Researcher: The target is a WxL domain-containing protein from Chloroflexota, and the binder is a 118-residue nanobody. Both are numbered sequentially, without antibody numbering.

Target: MEKKEGTSWLCRYRLSKYSEDIEAYRGNEDEFHHLFKPYEVMEREGNVLLNIGIDEIWDLVTGASSDYFNNANAQIGVGDSSTAANASQTDLQAATNKTYKGMESGYPTSTAQKVTFKSSFGSSEANYAWNEWVVKQSSSAICLNRKAESLGTKSAGTWTLEVDITLS

Starting nanobody: QGQLVESGGGLVQPGGSLRLSCADAGDISRISYMAWYRQAPGKERELVARINSSGTIDYADFVKGRFTISRDNAKSTLYLQMNSLKPEDTAMYYCARRDFGSPSMTYWGQGTRVTVSA

Predicted starting complex, target first:
């Protein structure tokens, strides 16, 4: 039996919903997550790796780009578009209801072929339906991936989105 | 050192057209890609279109066939042909360039303003 060439791009993401506001804990978000319990946790799988994201990965690997998805520049964006995910898309599909937040302190992390991105949206942020998310870097505004899925409607509190991507 | 100079912006009515130009004095063999970005006041900068050294083009979804990016290597100029302009296309438009090799930096122009209003 011939072994098939391939790489697995596996995405798992976790949305934790809190009644409390994280704004007083910016820069020390681990304290917030230790002090408060989320009232809801959703775990989901899957995303679409965008063509422009693949191009950027190769540009980073070859040194043609230094626009890293690092702590200073990585963002998670959320929006209210239900448009199905498609590899030719370049960003969130929402027209106006979209918000990009930078990383929590210490993120992204990279361990054992897995990268984790994590952002928190406070009580005054992204208060609309969450129907999509992206991982983006702000230096050249390139999105890595996109997921279209209803995660509920935010109206208050803190919603924390954690995105794990594993290559194997 | 690459220097990018945009031109061709202006005031135009909805449904109108503009052609943006970006003069680039850089060595073409070093270019990984060139791109147009836009930023409206109070909004995040967003990719409009990019073209890599092999001619592969990516357009943002909001373009919907209205804009065409191209590069004239003989003139060292990047273009953005913008048709069927809408008020939401109003923004500062920036040319950007990324080179292959050890300086993996994106160079930016100073921008040209496009205003679409009746």
């Amino acid at each position: 039996m011939e072994k098939k060439e391939g790489t697995s791009w596996l995405c798992r993401y976790r949305l934790s919903k809190y009644s409390e506001d994280i704004e007083a804990y910016r820069g020390n978000e681990d304290e917030f997550h230790h002090l408060f319990k989320p009232y809801e946790v959703m775990e989901r799988e899957g995303n679409v790796l965008l063509n422009i994201g693949i191009d950027e990965i190769w540009d980073l690997v070859t040194g043609a780009s230094s626009d890293y998805f690092n702590n200073a520049n990585a963002q998670i964006g959320v929006g209210d578009s239900s448009t199905a995910a498609n590899a030719s898309q370049t960003d969130l599909q929402a027209a106006t209801n979209k918000t990009y937040k930078g990383m929590e302190s210490g993120y992204p992390t990279s361990t054992a072929q897995k990268v984790t991105f994590k952002s928190s949206f406070g009580s005054s942020e992204a208060n609309y339906a969450w129907n999509e998310w992206v991982v983006k870097q702000s230096s050249s505004a390139i999105c890595l991936n996109r997921k279209a899925e209803s995660l509920g409607t935010k109206s208050a509190g803190t919603w924390t989105l954690e995105v794990d991507i594993t290559l194997s | 050192q690459g220097q990018l100079v945009e031109s061709g912006g202006g005031l135009v009515q909805p449904g109108g057209s503009l052609r943006l130009s970006c003069a680039d004095a850089g060595d073409i063999s070093r270019i990984s890609y060139m791109a147009w970005y836009r930023q409206a006041p109070g909004k995040e900068r967003e990719l409009v279109a990019r073209i890599n050294s092999s001619g592969t083009i990516d357009y943002a979804d909001f373009v919907k066939g209205r804009f065409t990016i191209s590069r004239d290597n003989a003139k060292s100029t990047l273009y953005l042909q913008m048709n069927s302009l809408k008020p939401e296309d109003t923004a500062m438009y920036y040319c950007a360039r990324r080179d292959f090799g050890s300086p993996s930096m994106t160079y930016w122009g100073q921008g040209t303003r496009v205003t679409v209003s009746a």

Where does the nanobody sit?

Modeller: Against a helical stretch of the target carrying I52 and the acidic D55, E56 and D59, along with loop residues such as A64, S65, D67 and S140 and strand residues including Y100 and I142. Every structure and effect here is computed, not measured.

Researcher: Suppose R98→K + D99→F goes into the binder's CDR3. What happens to binding?

Modeller: It is predicted to weaken. Binder R98 forms salt bridges with target E56, D59 and D67 and hydrogen-bonds to S65, while binder D99 only grazes target A64. The variant cannot be placed reliably. Lysine keeps the charge but may lack arginine's ability to span several partners, although the phenylalanine could also be responsible.

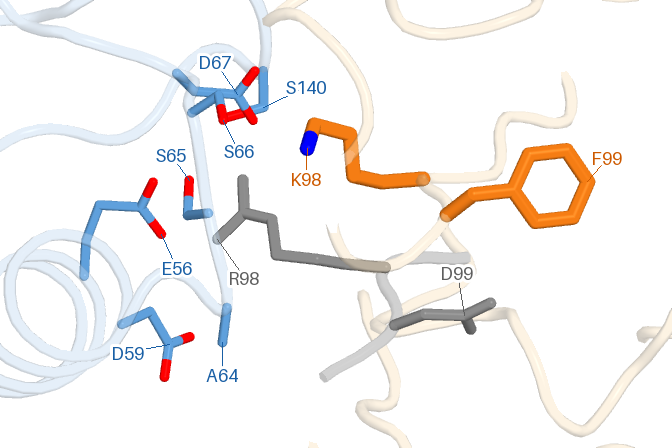
R98→K + D99→F near target E56, D59, A64 and D67, with old side chains gray, new ones orange and target residues blue. Only one of the repeated predictions is pictured each time, with dashes for its possible hydrogen bonds; a bond that most other predictions lack is treated as absent in the text.

Researcher: Does R98→Y + D99→Y weaken binding?

Modeller: Yes, severely, the prediction says, and it offers no dependable pose. Tyrosine at 98 brings no positive charge to the target's acidic cluster, which could explain the larger loss, though position 99 changes too.

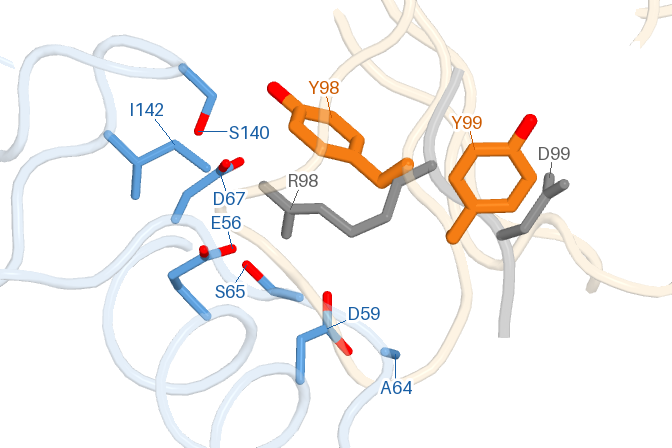
R98→Y + D99→Y laid onto the earlier design's pose, near target E56, D59, A64 and D67.

Researcher: Briefly, T56→V + S102→Y and binding?

Modeller: Little predicted effect. Binder position 56, in CDR2, has no stable contact either way, and in CDR3 the new Y102 merely brushes target Y68. Framework R45 loses a hydrogen bond to the backbone of target S139. The starting design remains the current lead.

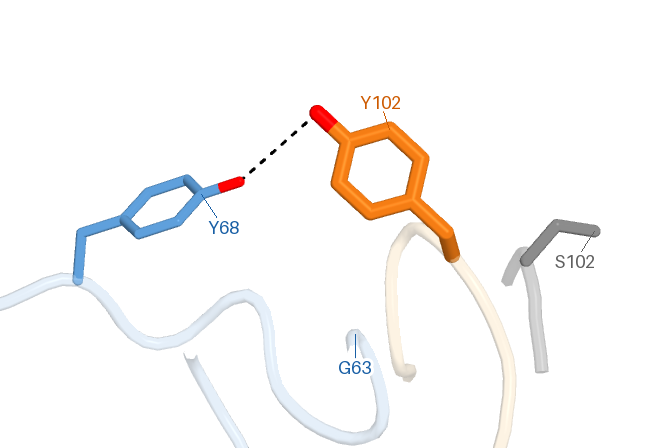
S102→Y with target G63 and Y68.

Researcher: True or false: compared with the current lead, R50→G changes binding very little.

Modeller: False; predicted binding deteriorates sharply. R50, in the binder's CDR2, rests against target I52 and pairs with E56. With glycine, the binder's placement is uncertain. Lost packing, lost charge and a looser backbone could each contribute.

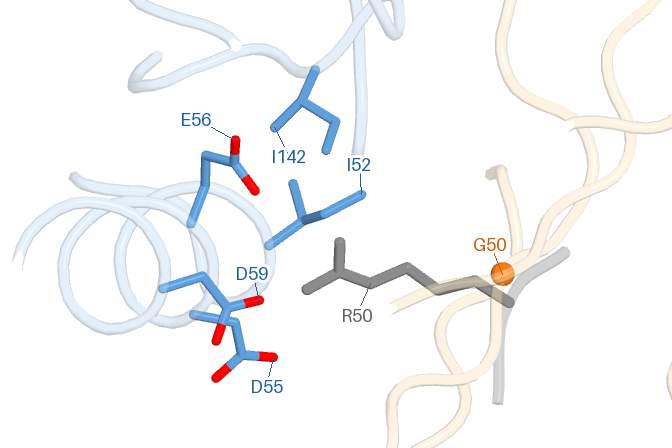
R50→G with target I52, D55, E56 and D59.

Researcher: Is S54→D a favorable replacement?

Modeller: It is predicted to be neutral, and is not kept. Neither residue at this CDR2 position holds a target contact. Elsewhere, binder W108 settles against target S140, while binder F100 leaves target A64 and binder R50 loses its bridge to target E56. That particular bridge may therefore be dispensable.

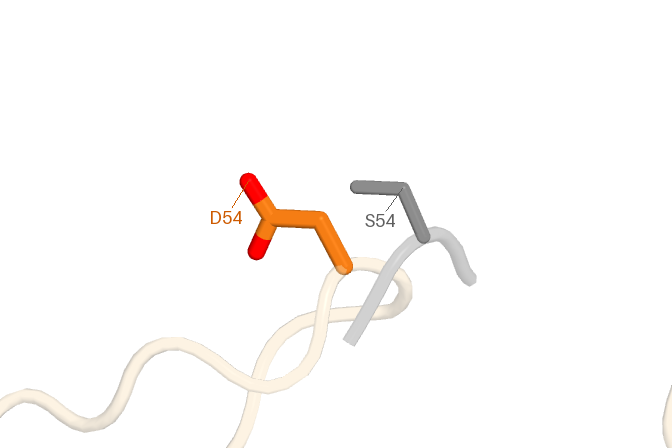
S54→D, with no target residue close enough to draw.

Researcher: Is S104→T harmful or helpful?

Modeller: Harmful, by the prediction. S104 in CDR3 hydrogen-bonds to target S66 through its own backbone. Threonine's branched side chain might disturb the loop shape that bond needs, but there is no reliable pose to confirm this.

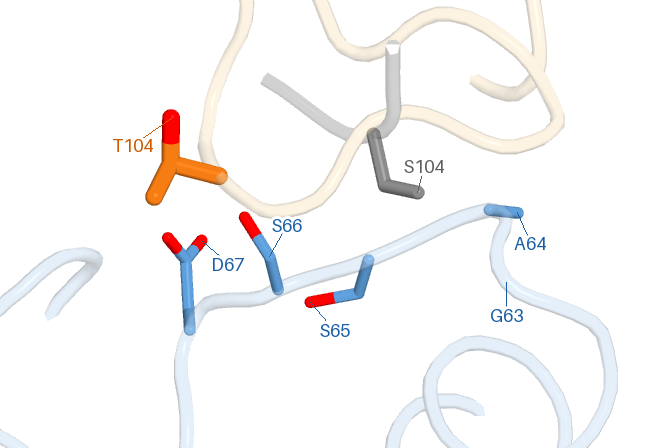
S104→T laid onto the earlier design's pose, beside target A64, S65 and S66.

Researcher: Suppose the binder carries S32→G + R50→Q. What happens?

Modeller: Binding is expected to weaken greatly. S32 in CDR1 only skims target D59 and A64, while binder R50 engages target I52 and E56. The new contacts are unresolved. As with R50→G, a positive charge disappears beside an acidic helix, though glycine at 32 may also loosen CDR1.

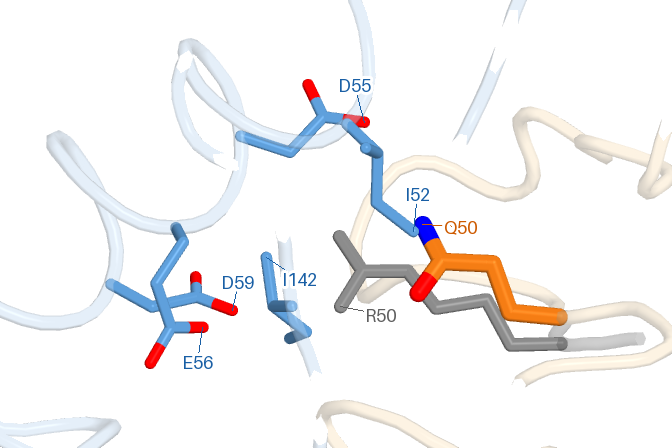
R50→Q with target I52, D55, E56 and D59.

Researcher: Does D58→Y + F100→Y weaken binding?

Modeller: No, predicted binding looks unaffected. D58 in CDR2 lies against target I52, close to the like-charged D55. Tyrosine there packs against target N51, I52 and D55 and hydrogen-bonds to D55. In CDR3, however, tyrosine loses the contact that F100 makes with target A64. The effects may cancel, and neither replacement is kept.

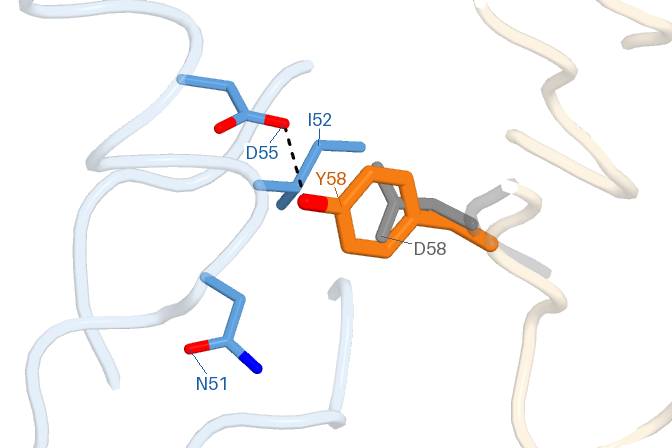
D58→Y with target N51, I52 and D55.

Researcher: In short, Y33→L and binding?

Modeller: It impairs modelled binding. Y33 in CDR1 makes only glancing contact with target D67, S140 and I142, and the variant has no trustworthy pose, so contacts explain little. Perhaps an aromatic ring fills this space or supports the nearby loops better than leucine.

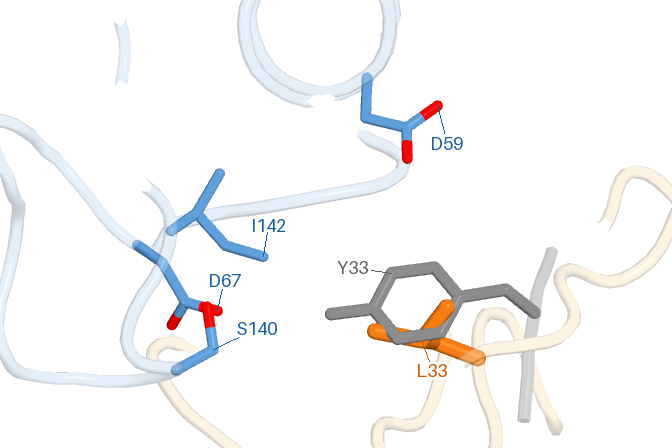
Y33→L with target D59, D67, S140 and I142.

Researcher: True or false: Y33→F + N52→R makes little difference.

Modeller: False; predicted binding improves, and this variant becomes the current lead. N52 in CDR2 has no regular partner, whereas arginine forms a salt bridge with target D59. Binder F33 keeps the ring but has no stable contact. Binder S104 gains a hydrogen bond to the backbone of target A64, and binder R50 loses its bridge to target E56. The new charge pair is a plausible cause, but neither replacement is seen alone.

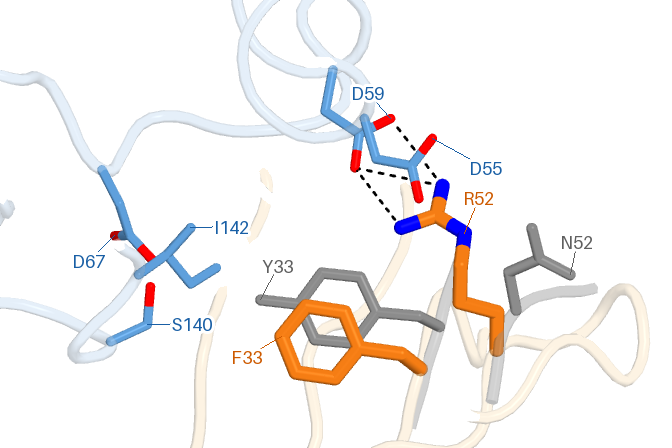
Y33→F + N52→R with target D55, D59, S140 and I142.

Researcher: Is R52→H + R98→N favorable for binding?

Modeller: No, it is predicted to be strongly unfavorable. In the current lead, both arginines pair with target D59, and binder R98 also bridges to target E56 and D67 and hydrogen-bonds to S65 and S140. The variant finds no convincing pose. Asparagine and a mostly neutral histidine probably cannot sustain that network, and both arginines stay.

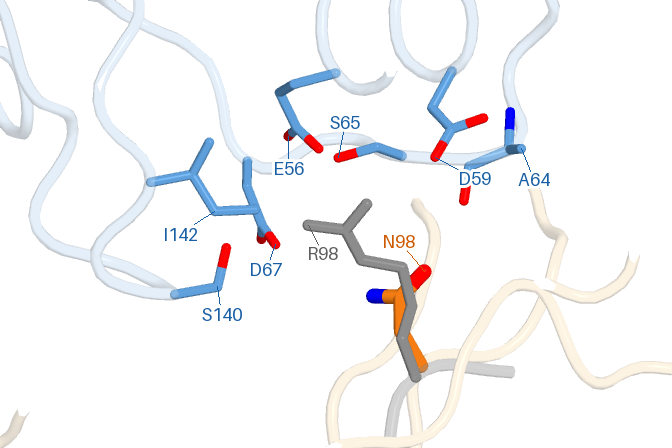
R98→N with target E56, D59, S65, D67 and S140.

Researcher: Is M105→G harmful or helpful?

Modeller: Helpful, according to the prediction, so it joins the current lead. M105 in CDR3 has no lasting contact, glycine just grazes target A64, and binder S104 loses its hydrogen bond to that residue. These contacts don't explain the gain. Glycine may let the loop adopt a more comfortable shape.

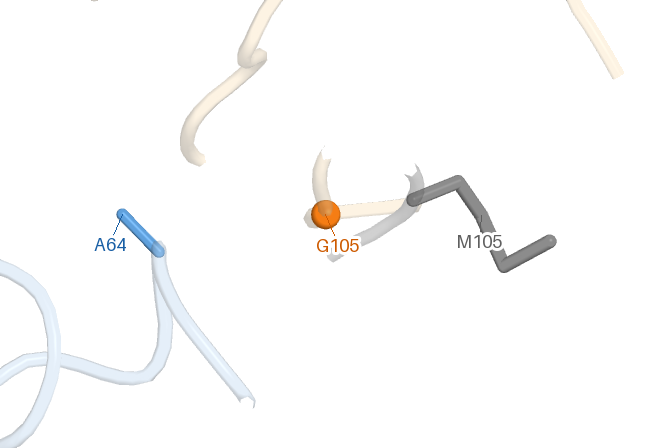
M105→G beside target A64.

Researcher: Suppose S32→V + R50→L is introduced. How does binding respond?

Modeller: It is predicted to improve, and both replacements carry forward. In the preceding lead, binder S32 hydrogen-bonds to target D59, while binder R50 lies against target I52 and pairs with D55. Afterward, V32 lightly touches target D59 and A64, and L50 brushes target I52. Binder F33 gains packing against target I142, as does binder D58 against target I52. Better packing nearby may outweigh the lost polar bonds. With R52 now facing the acidic helix, the charge at 50 may be spare, though neither replacement can be credited alone.

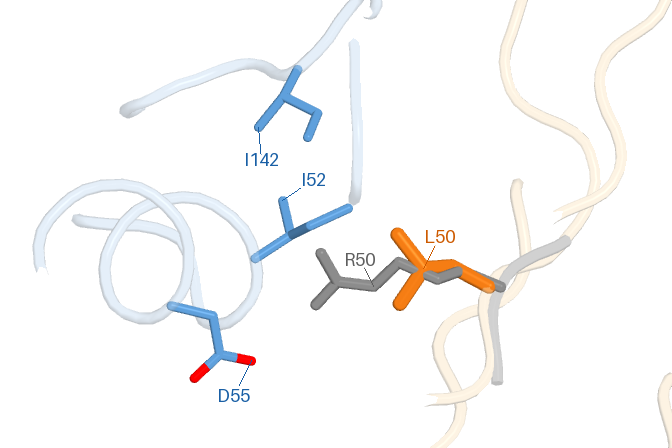
R50→L with target I52, D55 and I142.

Researcher: Does R52→H by itself weaken binding?

Modeller: Yes, in the prediction it does. Binder R52 leans on target D55 and forms a salt bridge with D59. Histidine instead packs against D59 and hydrogen-bonds to it. Binder V32 and T106 gain packing with target A64 and S140 respectively, but that apparently cannot make up for arginine's charge and reach. The current lead stands.

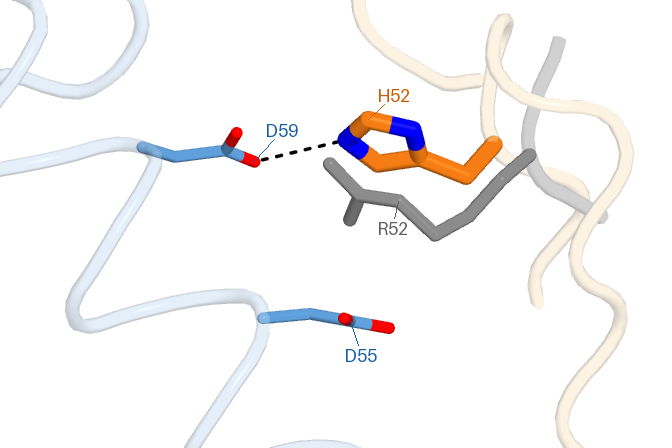
R52→H with target D55 and D59.

Researcher: Briefly, F33→Y + R52→Y and binding?

Modeller: A large predicted loss. Binder Y52 still rests against target D55 but cannot form the salt bridge with D59. Binder Y33 only skims target D59, S140 and I142, whereas phenylalanine packs against I142. In the framework, D61 gains contact with target Q89 and W108 loses its packing against target S140. The missing charge fits the histidine result, though the restored hydroxyl at 33 may add to the cost.

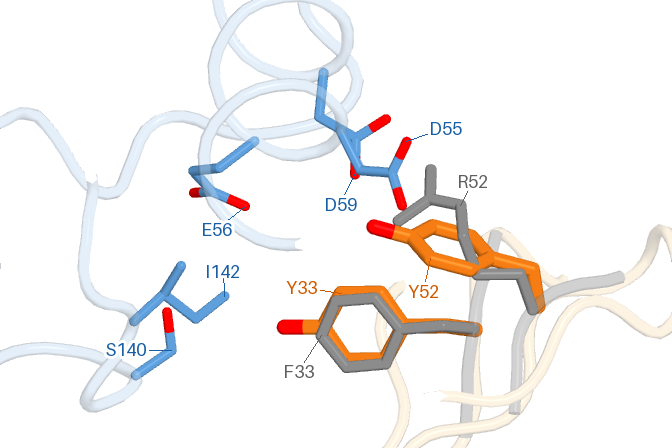
F33→Y + R52→Y with target D55, D59, S140 and I142.

Researcher: Which design is best overall?

Modeller: The one carrying S32→V + Y33→F + R50→L + N52→R + M105→G. It is predicted to bind far better than the start, with a confidently modelled interface.

Its sequence: QGQLVESGGGLVQPGGSLRLSCADAGDISRIVFMAWYRQAPGKERELVALIRSSGTIDYADFVKGRFTISRDNAKSTLYLQMNSLKPEDTAMYYCARRDFGSPSGTYWGQGTRVTVSA

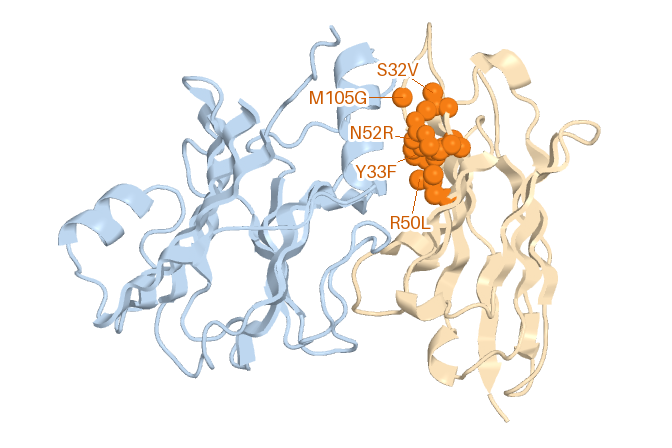
The whole final complex, with the target pale blue, the binder pale orange and side chains that differ from the start as orange spheres.

Researcher: So what does this target want from a binder?

Modeller: The predictions favor long, positively charged side chains facing its acidic patch: binder R98 reaching target E56, D59 and D67, and binder R52 pairing with target D59. Around them, the aromatic binder residues F33, F100 and W108 rest against target I142, A64 and S140 respectively, and binder T106 hydrogen-bonds to target D67. The framework adds polar links, from Y37 to the backbone of target S140, E46 to target K98 and D61 to target Q93, though no variant tests these.

In the binder's loops, the predictions also favor serine over threonine at 104, glycine at 105, and valine at 32 together with leucine at 50 once R52 is present. They argue against leucine at 33, glycine at 50, and glutamine at 50 combined with glycine at 32. Above all, they favor keeping the arginines at 52 and 98, since every variant that gives up either is predicted to bind less well.